Editing a minibinder against bacterial dihydrofolate reductase

The target is a bacterial dihydrofolate reductase: MPEIVAIAAVARNGVIGAGGAIPWHVPGDLPRFKRLTKGHVLIMGRKTYESIGRPLPGRSTIVITRNPAWGADGVEVVGSVDRAITRAQQIDPDGPVFIAGGGDIYRAALVRTDRLEITEVDLAPRGDATFPAIDADQWVQTGRDDDHDGFAWVSYTRRV

The starting binder is a 63-residue minibinder: MTVEEKLVEIIKKEIKKGNNIMDPIFEKFLKEFPEYSGKEISEKVYLIAVKIFSKIGIDKYLN

Folding the sequences together gives this model.
């Protein structure tokens, strides 16, 4: 089974987005997202994909939707997180596989997720999507890079 | 001009100034276009604004 990694930018109030899109730009975060995900499978919900608007170069993109008529050039479409993970393993059995949102996808995938790569953003914006609670009984912080103004990159692994 | 065109203009201007947080940009939009400041309409326009704002950052870093 490939390692499954959730990658997200999360504000202090838990917000990750509004209407499927992100209400901030953190300097260096999109380049980091690109660096971590390039060459790998990227799983996301339909709203998140539509806010990006195109397949990201160098990734194998899987979009989750319950709408069987929905499709887009250059992506694979599946009906559930479990099917997305199965398909991701077929594409790249060594992984890692990245979950890139939105909030309902992060929640549905959390039980299958091995690692979290979080950008902690020092903001409390409006939003309608949140990241699931990172329960310290279930998740251990394994790294923190906070040499940045207003944000930090934080890694977690599932507590054994 | 459509609401989208008005939003694009303000958002691009503010990003060029280094403003990377949507909420203050949206407050400036509502001051300039108070016809959109009603509760229901501003909530709808905010979601449009976030989509535009987010896409500009994606396009900037992804070409």
């Amino acid at each position: 089974m490939p390692e499954i990694v959730a990658i997200a930018a999360v504000a202090r109030n838990g917000v990750i987005g509004a209407g499927g899109a992100i209400p901030w730009h953190v300097p260096g975060d999109l380049p980091r997202f690109k660096r971590l995900t390039k060459g790998h499978v990227l799983i996301m919900g339909r709203k998140t994909y539509e806010s990006i608007g195109r397949p990201l170069p160098g990734r194998s993109t899987i979009v989750i939707t319950r709408n069987p008529a929905w499709g887009a050039d250059g992506v694979e479409v599946v009906g559930s997180v479990d099917r997305a993970i199965t398909r991701a393993q077929q594409i790249d059995p060594d992984g890692p596989v990245f979950i890139a949102g939105g909030g309902d996808i992060y929640r549905a995938a959390l039980v299958r997720t091995d690692r979290l790569e979080i950008t902690e953003v020092d903001l409390a914006p409006r939003g309608d999507a949140t990241f699931p609670a990172i329960d310290a009984d279930q998740w251990v912080q394994t790294g923190r890079d906070d040499d940045h103004d207003g944000f930090a990159w934080v890694s977690y692994t599932r507590r054994v | 001009m459509t609401v989208e065109e008005k939003l694009v203009e303000i958002i691009k201007k503010e990003i060029k100034k280094g403003n990377n947080i949507m909420d203050p940009i949206f407050e400036k939009f509502l001051k300039e276009f108070p016809e959109y400041s009603g509760k229901e309409i501003s909530e709808k326009v905010y979601l449009i604004a976030v989509k535009i704002f987010s896409k500009i950052g994606i396009d900037k870093y992804l070409n």

The site consists mostly of target loops. Ala18, Ala21, Ile22, Pro23 and Trp24 form a largely nonpolar stretch leading to His25, with Leu30, Ile52 and Leu123 offering more nonpolar surface and Arg54 and Arg126 supplying positive charge. The binder meets the site with its third helix and the region where its second helix begins. All structures here are modeled, so read every effect on binding as a prediction, not a measurement. Each step edits the best design so far, called the template.

The first step changes asparagine 20 to threonine, isoleucine 21 to valine and glutamate 27 to aspartate. The combination is computed to be favorable and becomes the template. Thr20 keeps the backbone hydrogen bond with target His25, and Val21 still rests against target Leu123. Where Glu27 had no lasting contact, Asp27 forms a salt bridge with target Arg126. That pairing is a plausible source of the gain, though no edit is tested alone.

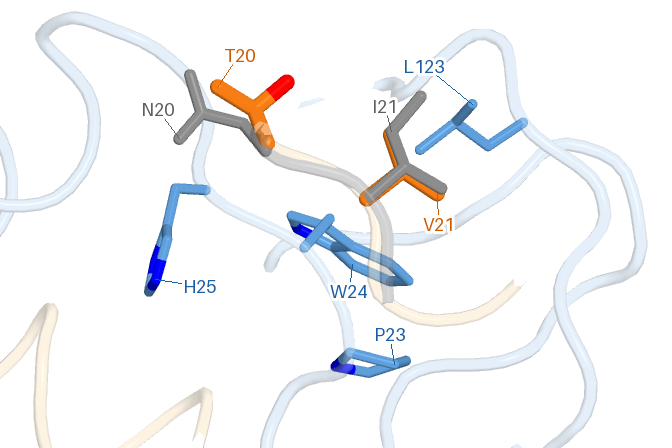
Asparagine 20 to threonine and isoleucine 21 to valine near target His25 and Leu123, with old side chains gray, new ones orange and target residues blue. Each close-up shows one of several predicted models, with close polar atoms joined by dashes; a bond that most other predictions lack is treated as absent in the text.

Changing isoleucine 41 to threonine and leucine 47 to isoleucine gives a better predicted binder, and both edits are carried forward. Position 41 has no steady contact before or after. Leu47 lay against target Ala18, while Ile47 also reaches Gly19. Its branch near the backbone may suit these small loop residues, but a contribution from Thr41 cannot be excluded.

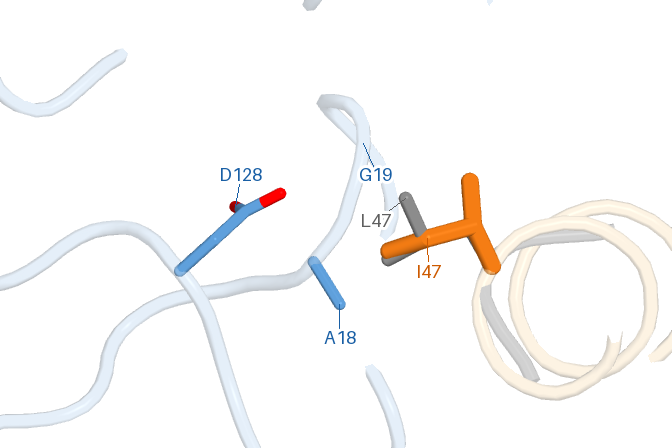
Leucine 47 to isoleucine beside target Ala18, Gly19 and Asp128.

Lysine 55 to tryptophan is predicted to weaken binding, so the template stays. Lys55 sits in the third helix near target Arg54, and removing that like charge might seem helpful. The tryptophan, however, finds no steady partner on the target. The contacts do not explain the loss.

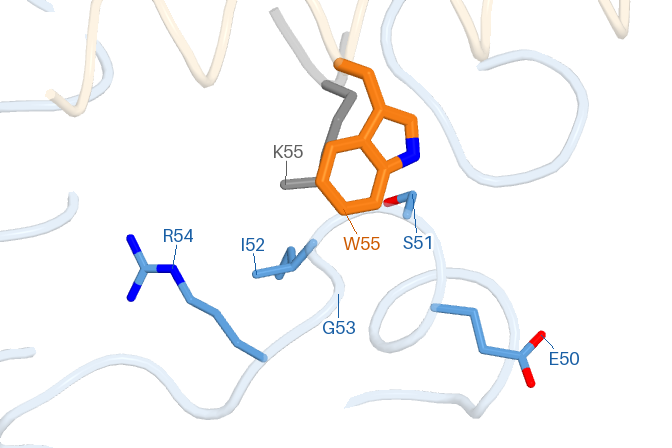
Lysine 55 to tryptophan near target Ile52 and Arg54.

Leucine 62 to tyrosine, in the binder's tail, ranks about level and is not kept. Tyr62 preserves the leucine's contact with target Leu30, hydrogen bonds to that residue's backbone and reaches target Lys34. Binder Lys55 also moves away from target Arg54. Added contacts, then, need not improve a prediction.

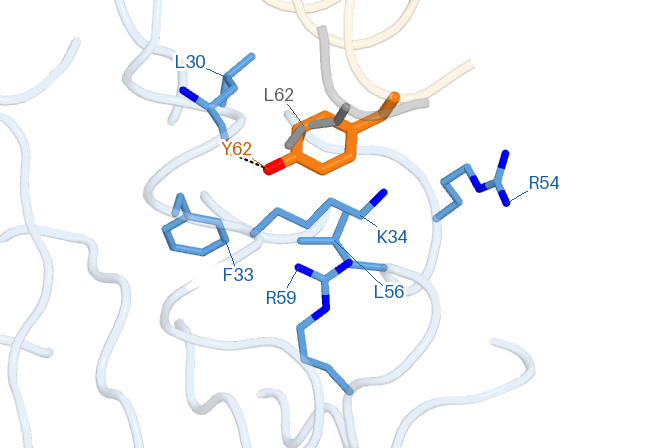
Leucine 62 to tyrosine among target Leu30, Phe33 and Lys34.

Isoleucine 47 to asparagine is computed to be unfavorable and is dropped. Asn47 still touches target Gly19 and gains a hydrogen bond to Asp128, but gives up Ala18. The new bond probably fails to repay the lost nonpolar contact and the cost of taking an amide out of water.

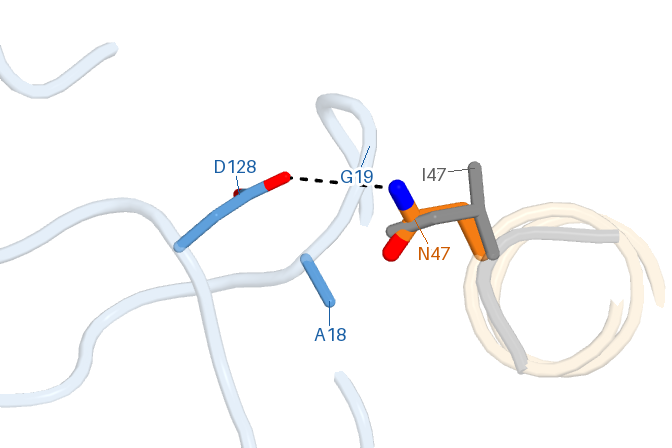
Isoleucine 47 to asparagine beside target Ala18, Gly19 and Asp128.

The next step combines methionine 22 to phenylalanine, isoleucine 47 to leucine and aspartate 59 to glutamine. It ranks far worse, and the template stands. Phe22 keeps the backbone hydrogen bond and packing with target Pro23. Leu47 only grazes target Gly19, and Gln59 loses the salt bridge to target Arg54. Binder Tyr46 and Val50 also shed contacts, so the damage cannot be assigned to one edit.

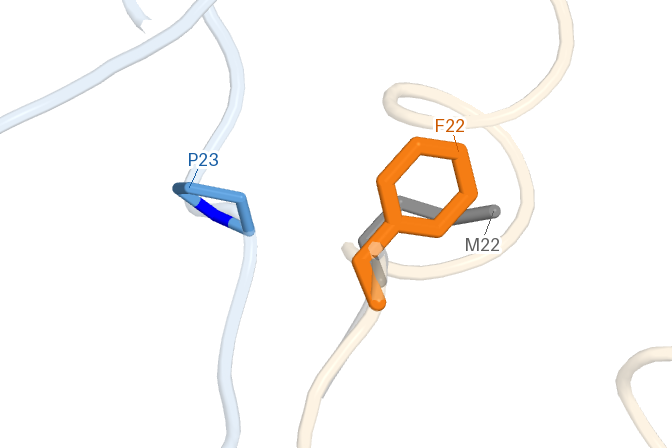
Methionine 22 to phenylalanine beside target Pro23.

Aspartate 23 to serine with phenylalanine 26 to tryptophan, both in the second helix, makes a far poorer predicted binder and is discarded. Asp23 lay against target Pro125 and held Arg126 through a salt bridge and a hydrogen bond to its backbone. Ser23 merely brushes Pro125, and binder Asp27 loses its salt bridge too. Position 26 hardly meets target Arg126 with either ring. Losing the acidic grip on this arginine is the likely cause, although the bulkier tryptophan may contribute.

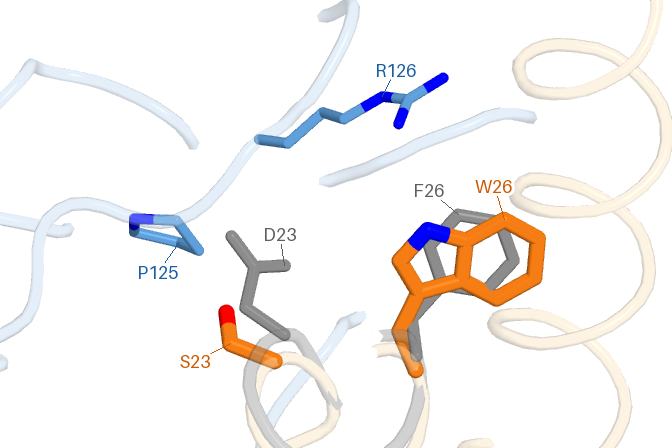
Aspartate 23 to serine and phenylalanine 26 to tryptophan near target Pro125 and Arg126.

Tyrosine 46 to aspartate, isoleucine 47 to threonine and tyrosine 61 to arginine are together computed to be highly unfavorable, and none is kept. In the template, Tyr46 touches target Ala18 and Arg126, Ile47 covers target Ala18 and Gly19, and Tyr61 meets target His25 and Leu30. The variant cannot be placed reliably, so its contacts are unknown. Polar replacements may remove too much packing along the third helix.

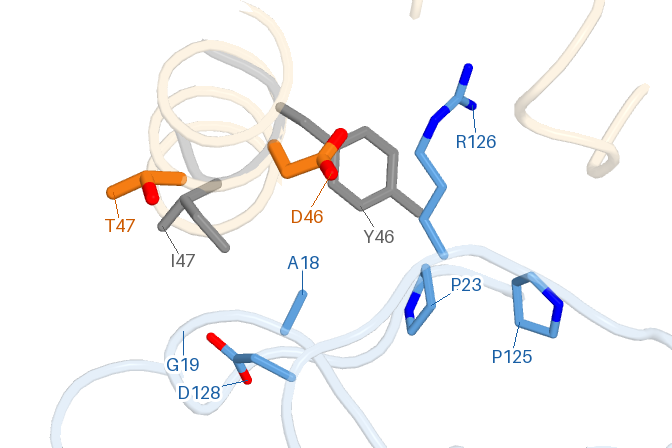
Tyrosine 46 to aspartate and isoleucine 47 to threonine, laid onto the template's pose near target Ala18, Gly19 and Arg126.

Tyrosine 46 to tryptophan with glycine 57 to glutamine leaves predicted binding about the same, and the template is unchanged. Trp46 keeps contact with target Arg126 and trades Ala18 for Pro23, but lacks the tyrosine's hydrogen bond to the Arg126 backbone. Gln57 settles against target His25, which the glycine only skimmed, while binder Phe53 loses its hydrogen bond to that histidine. The edits may each be neutral, or they may cancel.

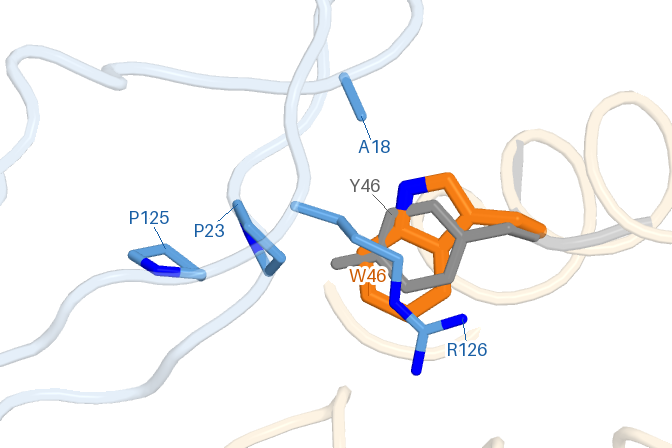
Tyrosine 46 to tryptophan among target Ala18, Pro23 and Arg126.

Isoleucine 15 to aspartate with asparagine 63 to serine is computed to be roughly neutral and is not adopted. Position 15, in the first helix, loses a faint contact with target His25. Position 63 stays loosely near target Lys34 and Arg54 and now skims Pro57. Both lie at the fringe of the interface, which may be why so little changes.

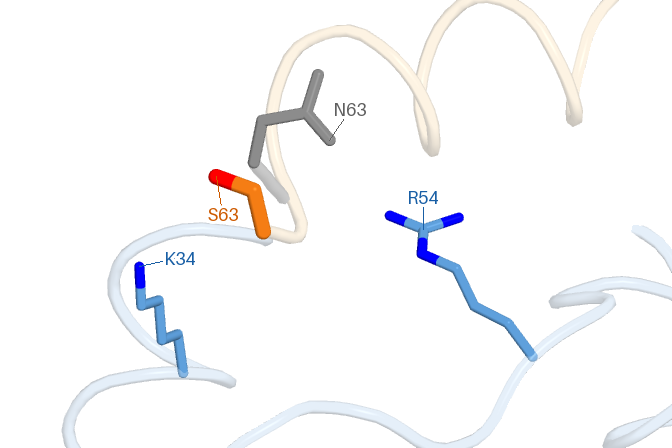
Asparagine 63 to serine near target Lys34 and Arg54.

With isoleucine 15 to tyrosine and glycine 57 to lysine, the design ranks worse and is set aside. Tyr15 remains marginal. Lys57 lies along target His25 and Leu30 and hydrogen bonds to the Trp24 backbone, while binder Phe53 loses its hold on target His25. Partly burying a charge could be costly, but this step does not isolate the lysine.

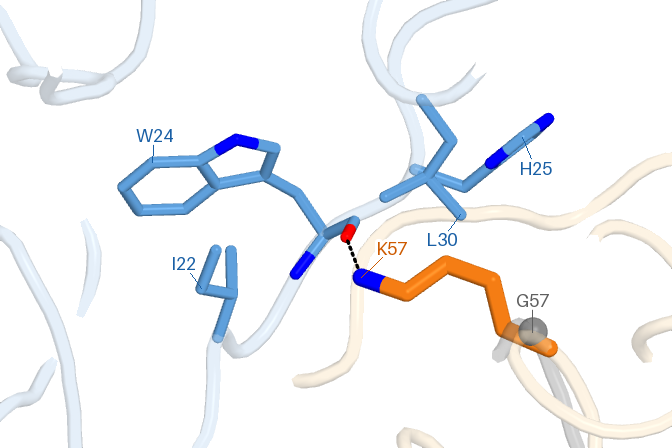
Glycine 57 to lysine near target Trp24, His25 and Leu30.

Valine 50 to isoleucine is predicted to weaken binding greatly, so the valine stays. From the middle of the third helix, Val50 nestles among target Ala18, Ala21, Ile22 and Pro23. With isoleucine, no dependable bound arrangement emerges. The hollow seems too snug for even one extra carbon.

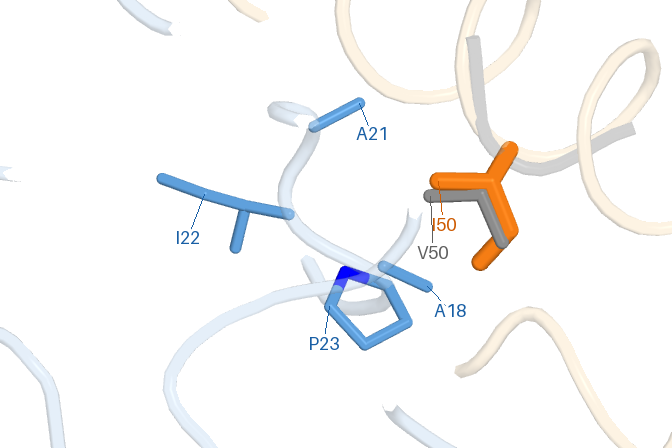
Valine 50 to isoleucine among target Ala18, Ala21, Ile22 and Pro23.

Changing tyrosine 46 to arginine, phenylalanine 53 to arginine and serine 54 to leucine gives a far poorer predicted binder, which is discarded. Phe53 had covered target Pro23, Trp24 and His25, and Ser54 had touched target Ala21. The variant's placement is uncertain. Lost aromatic packing, positive charge near target Arg126 and crowding at binder position 54 are all possible causes.

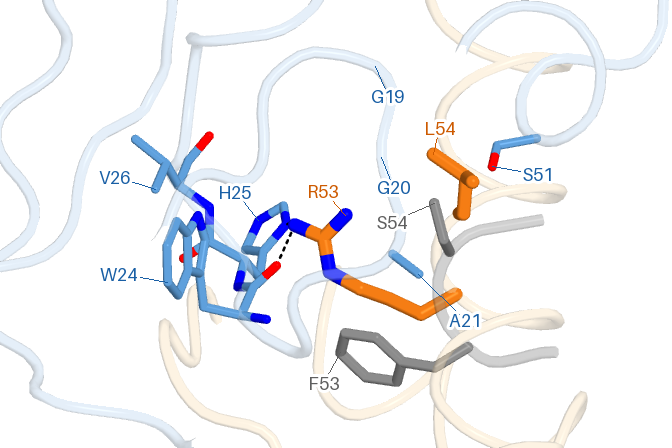
Phenylalanine 53 to arginine and serine 54 to leucine near target Ala21, Trp24 and His25.

Tyrosine 46 to leucine, made alone, ranks far worse and is not kept. Leu46 still touches target Arg126, but has no hydroxyl to bond with its backbone, and neither it nor binder Ile47 now packs against target Ala18. Tryptophan also lacked that bond yet was tolerated alongside Gln57, so the reach of an aromatic ring may matter more than the hydroxyl.

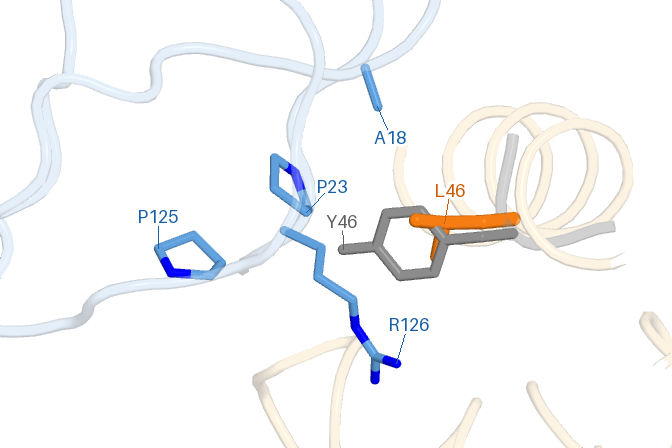
Tyrosine 46 to leucine among target Ala18, Pro23 and Arg126.

Isoleucine 15 to phenylalanine, phenylalanine 53 to methionine and leucine 62 to lysine are computed to be strongly unfavorable as a set, leaving the template in place. The model gives no trustworthy complex. Removing the ring from target Pro23 and Trp24 is one suspect, and replacing the leucine beside target Leu30 with a charge is another.

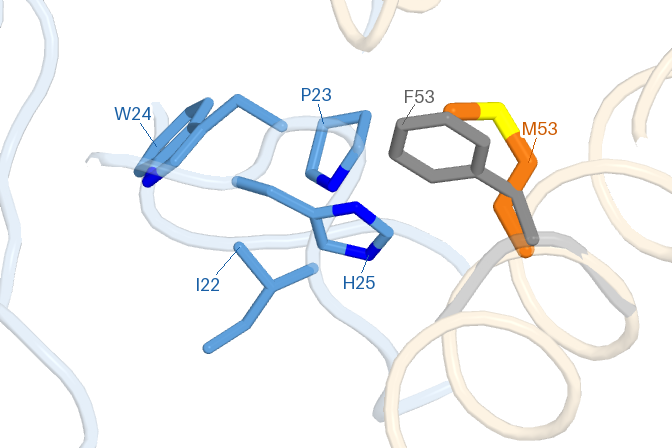
Phenylalanine 53 to methionine, laid onto the template's pose near target Pro23, Trp24 and His25.

Serine 54 to asparagine is predicted to weaken binding sharply and is dropped. Asn54 keeps the contact with target Ala21 and adds Ile22. Elsewhere, binder Asp23 stops packing against target Arg126, and binder Phe53 loses its hydrogen bond to target His25. The larger amide may fit poorly against this nonpolar loop and nudge the binder out of position.

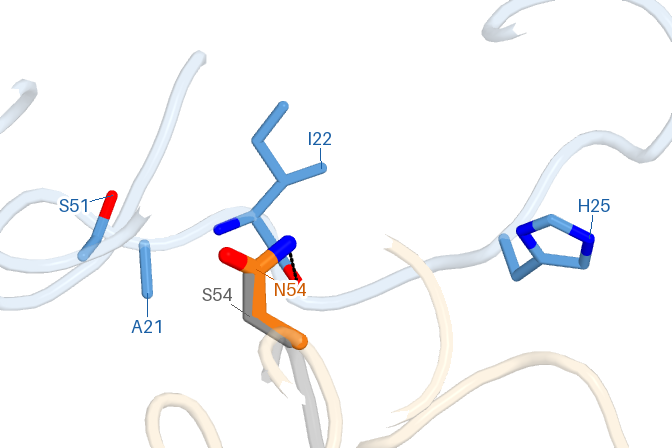
Serine 54 to asparagine near target Ala21 and Ile22.

Glycine 57 to tryptophan yields a far better predicted binder, which becomes the template. Trp57 rests against target His25, taking over from binder Phe53, which loses both its packing and its hydrogen bond there. Binder Lys55 now reaches target Ile52, binder Tyr61 reaches target Pro31, and binder Asp23 adds a backbone hydrogen bond to target Arg126. Glutamine and lysine also reached His25, in paired edits that brought no gain, so the benefit may come from the broad, uncharged ring and closer seating overall.

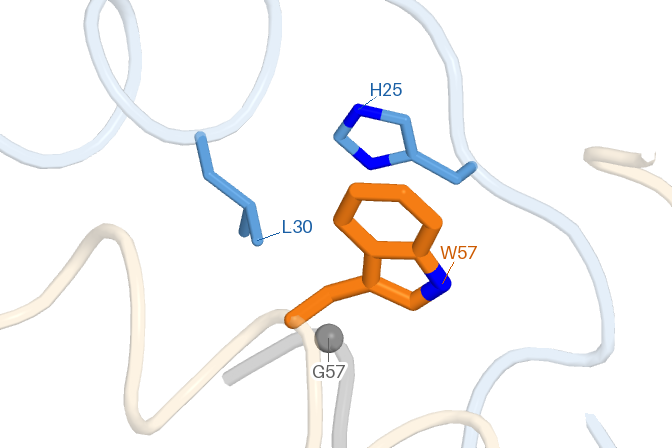
Glycine 57 to tryptophan beside target His25 and Leu30.

Phenylalanine 53 to tyrosine ranks far worse than this new template, and the phenylalanine is retained. Tyr53 preserves the packing against target Pro23 and Trp24 and adds a hydrogen bond to the His25 backbone. These contacts do not account for the drop, though the hydroxyl may be costly to bury or accommodate.

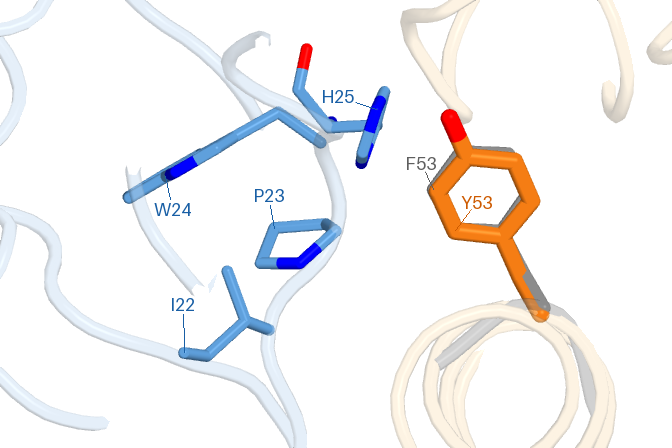
Phenylalanine 53 to tyrosine near target Pro23, Trp24 and His25.

The best design overall carries Thr20, Val21, Asp27, Thr41, Ile47 and Trp57, and is a far better predicted binder than the start. Its sequence is: MTVEEKLVEIIKKEIKKGNTVMDPIFDKFLKEFPEYSGKETSEKVYIIAVKIFSKIWIDKYLN

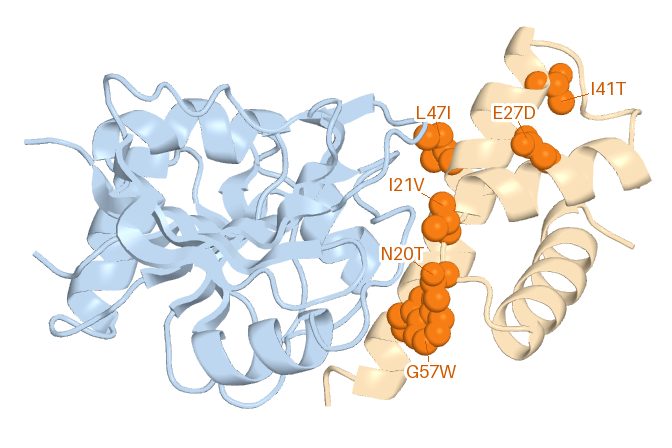
The final complex, with the target pale blue, the binder pale orange and side chains that differ from the start as orange spheres.

Against this target, the predictions favor a helix fitted closely to the target loop from Ala18 to His25. On the binder, that means an aromatic ring at 46, a nonpolar isoleucine at 47, valine at 50, phenylalanine at 53, a small serine at 54 and tryptophan at 57. The favored design also has backbone hydrogen bonds from positions 20 and 22 to target His25 and Pro23. Its aspartates at 23 and 27 pair with target Arg126, and another at 59 pairs with target Arg54, although the evidence for these acids comes from combined edits.

The predictions argue against extra bulk at binder positions 50 and 54, a hydroxyl on the ring at 53, leucine at 46, asparagine at 47 and tryptophan at 55. The edits tried at 15, 62 and 63 bring no computed gain, and a new hydrogen bond is not enough reason to keep an edit. The largest predicted gain comes from filling the space beside target His25 while leaving the closely fitted side chains unchanged.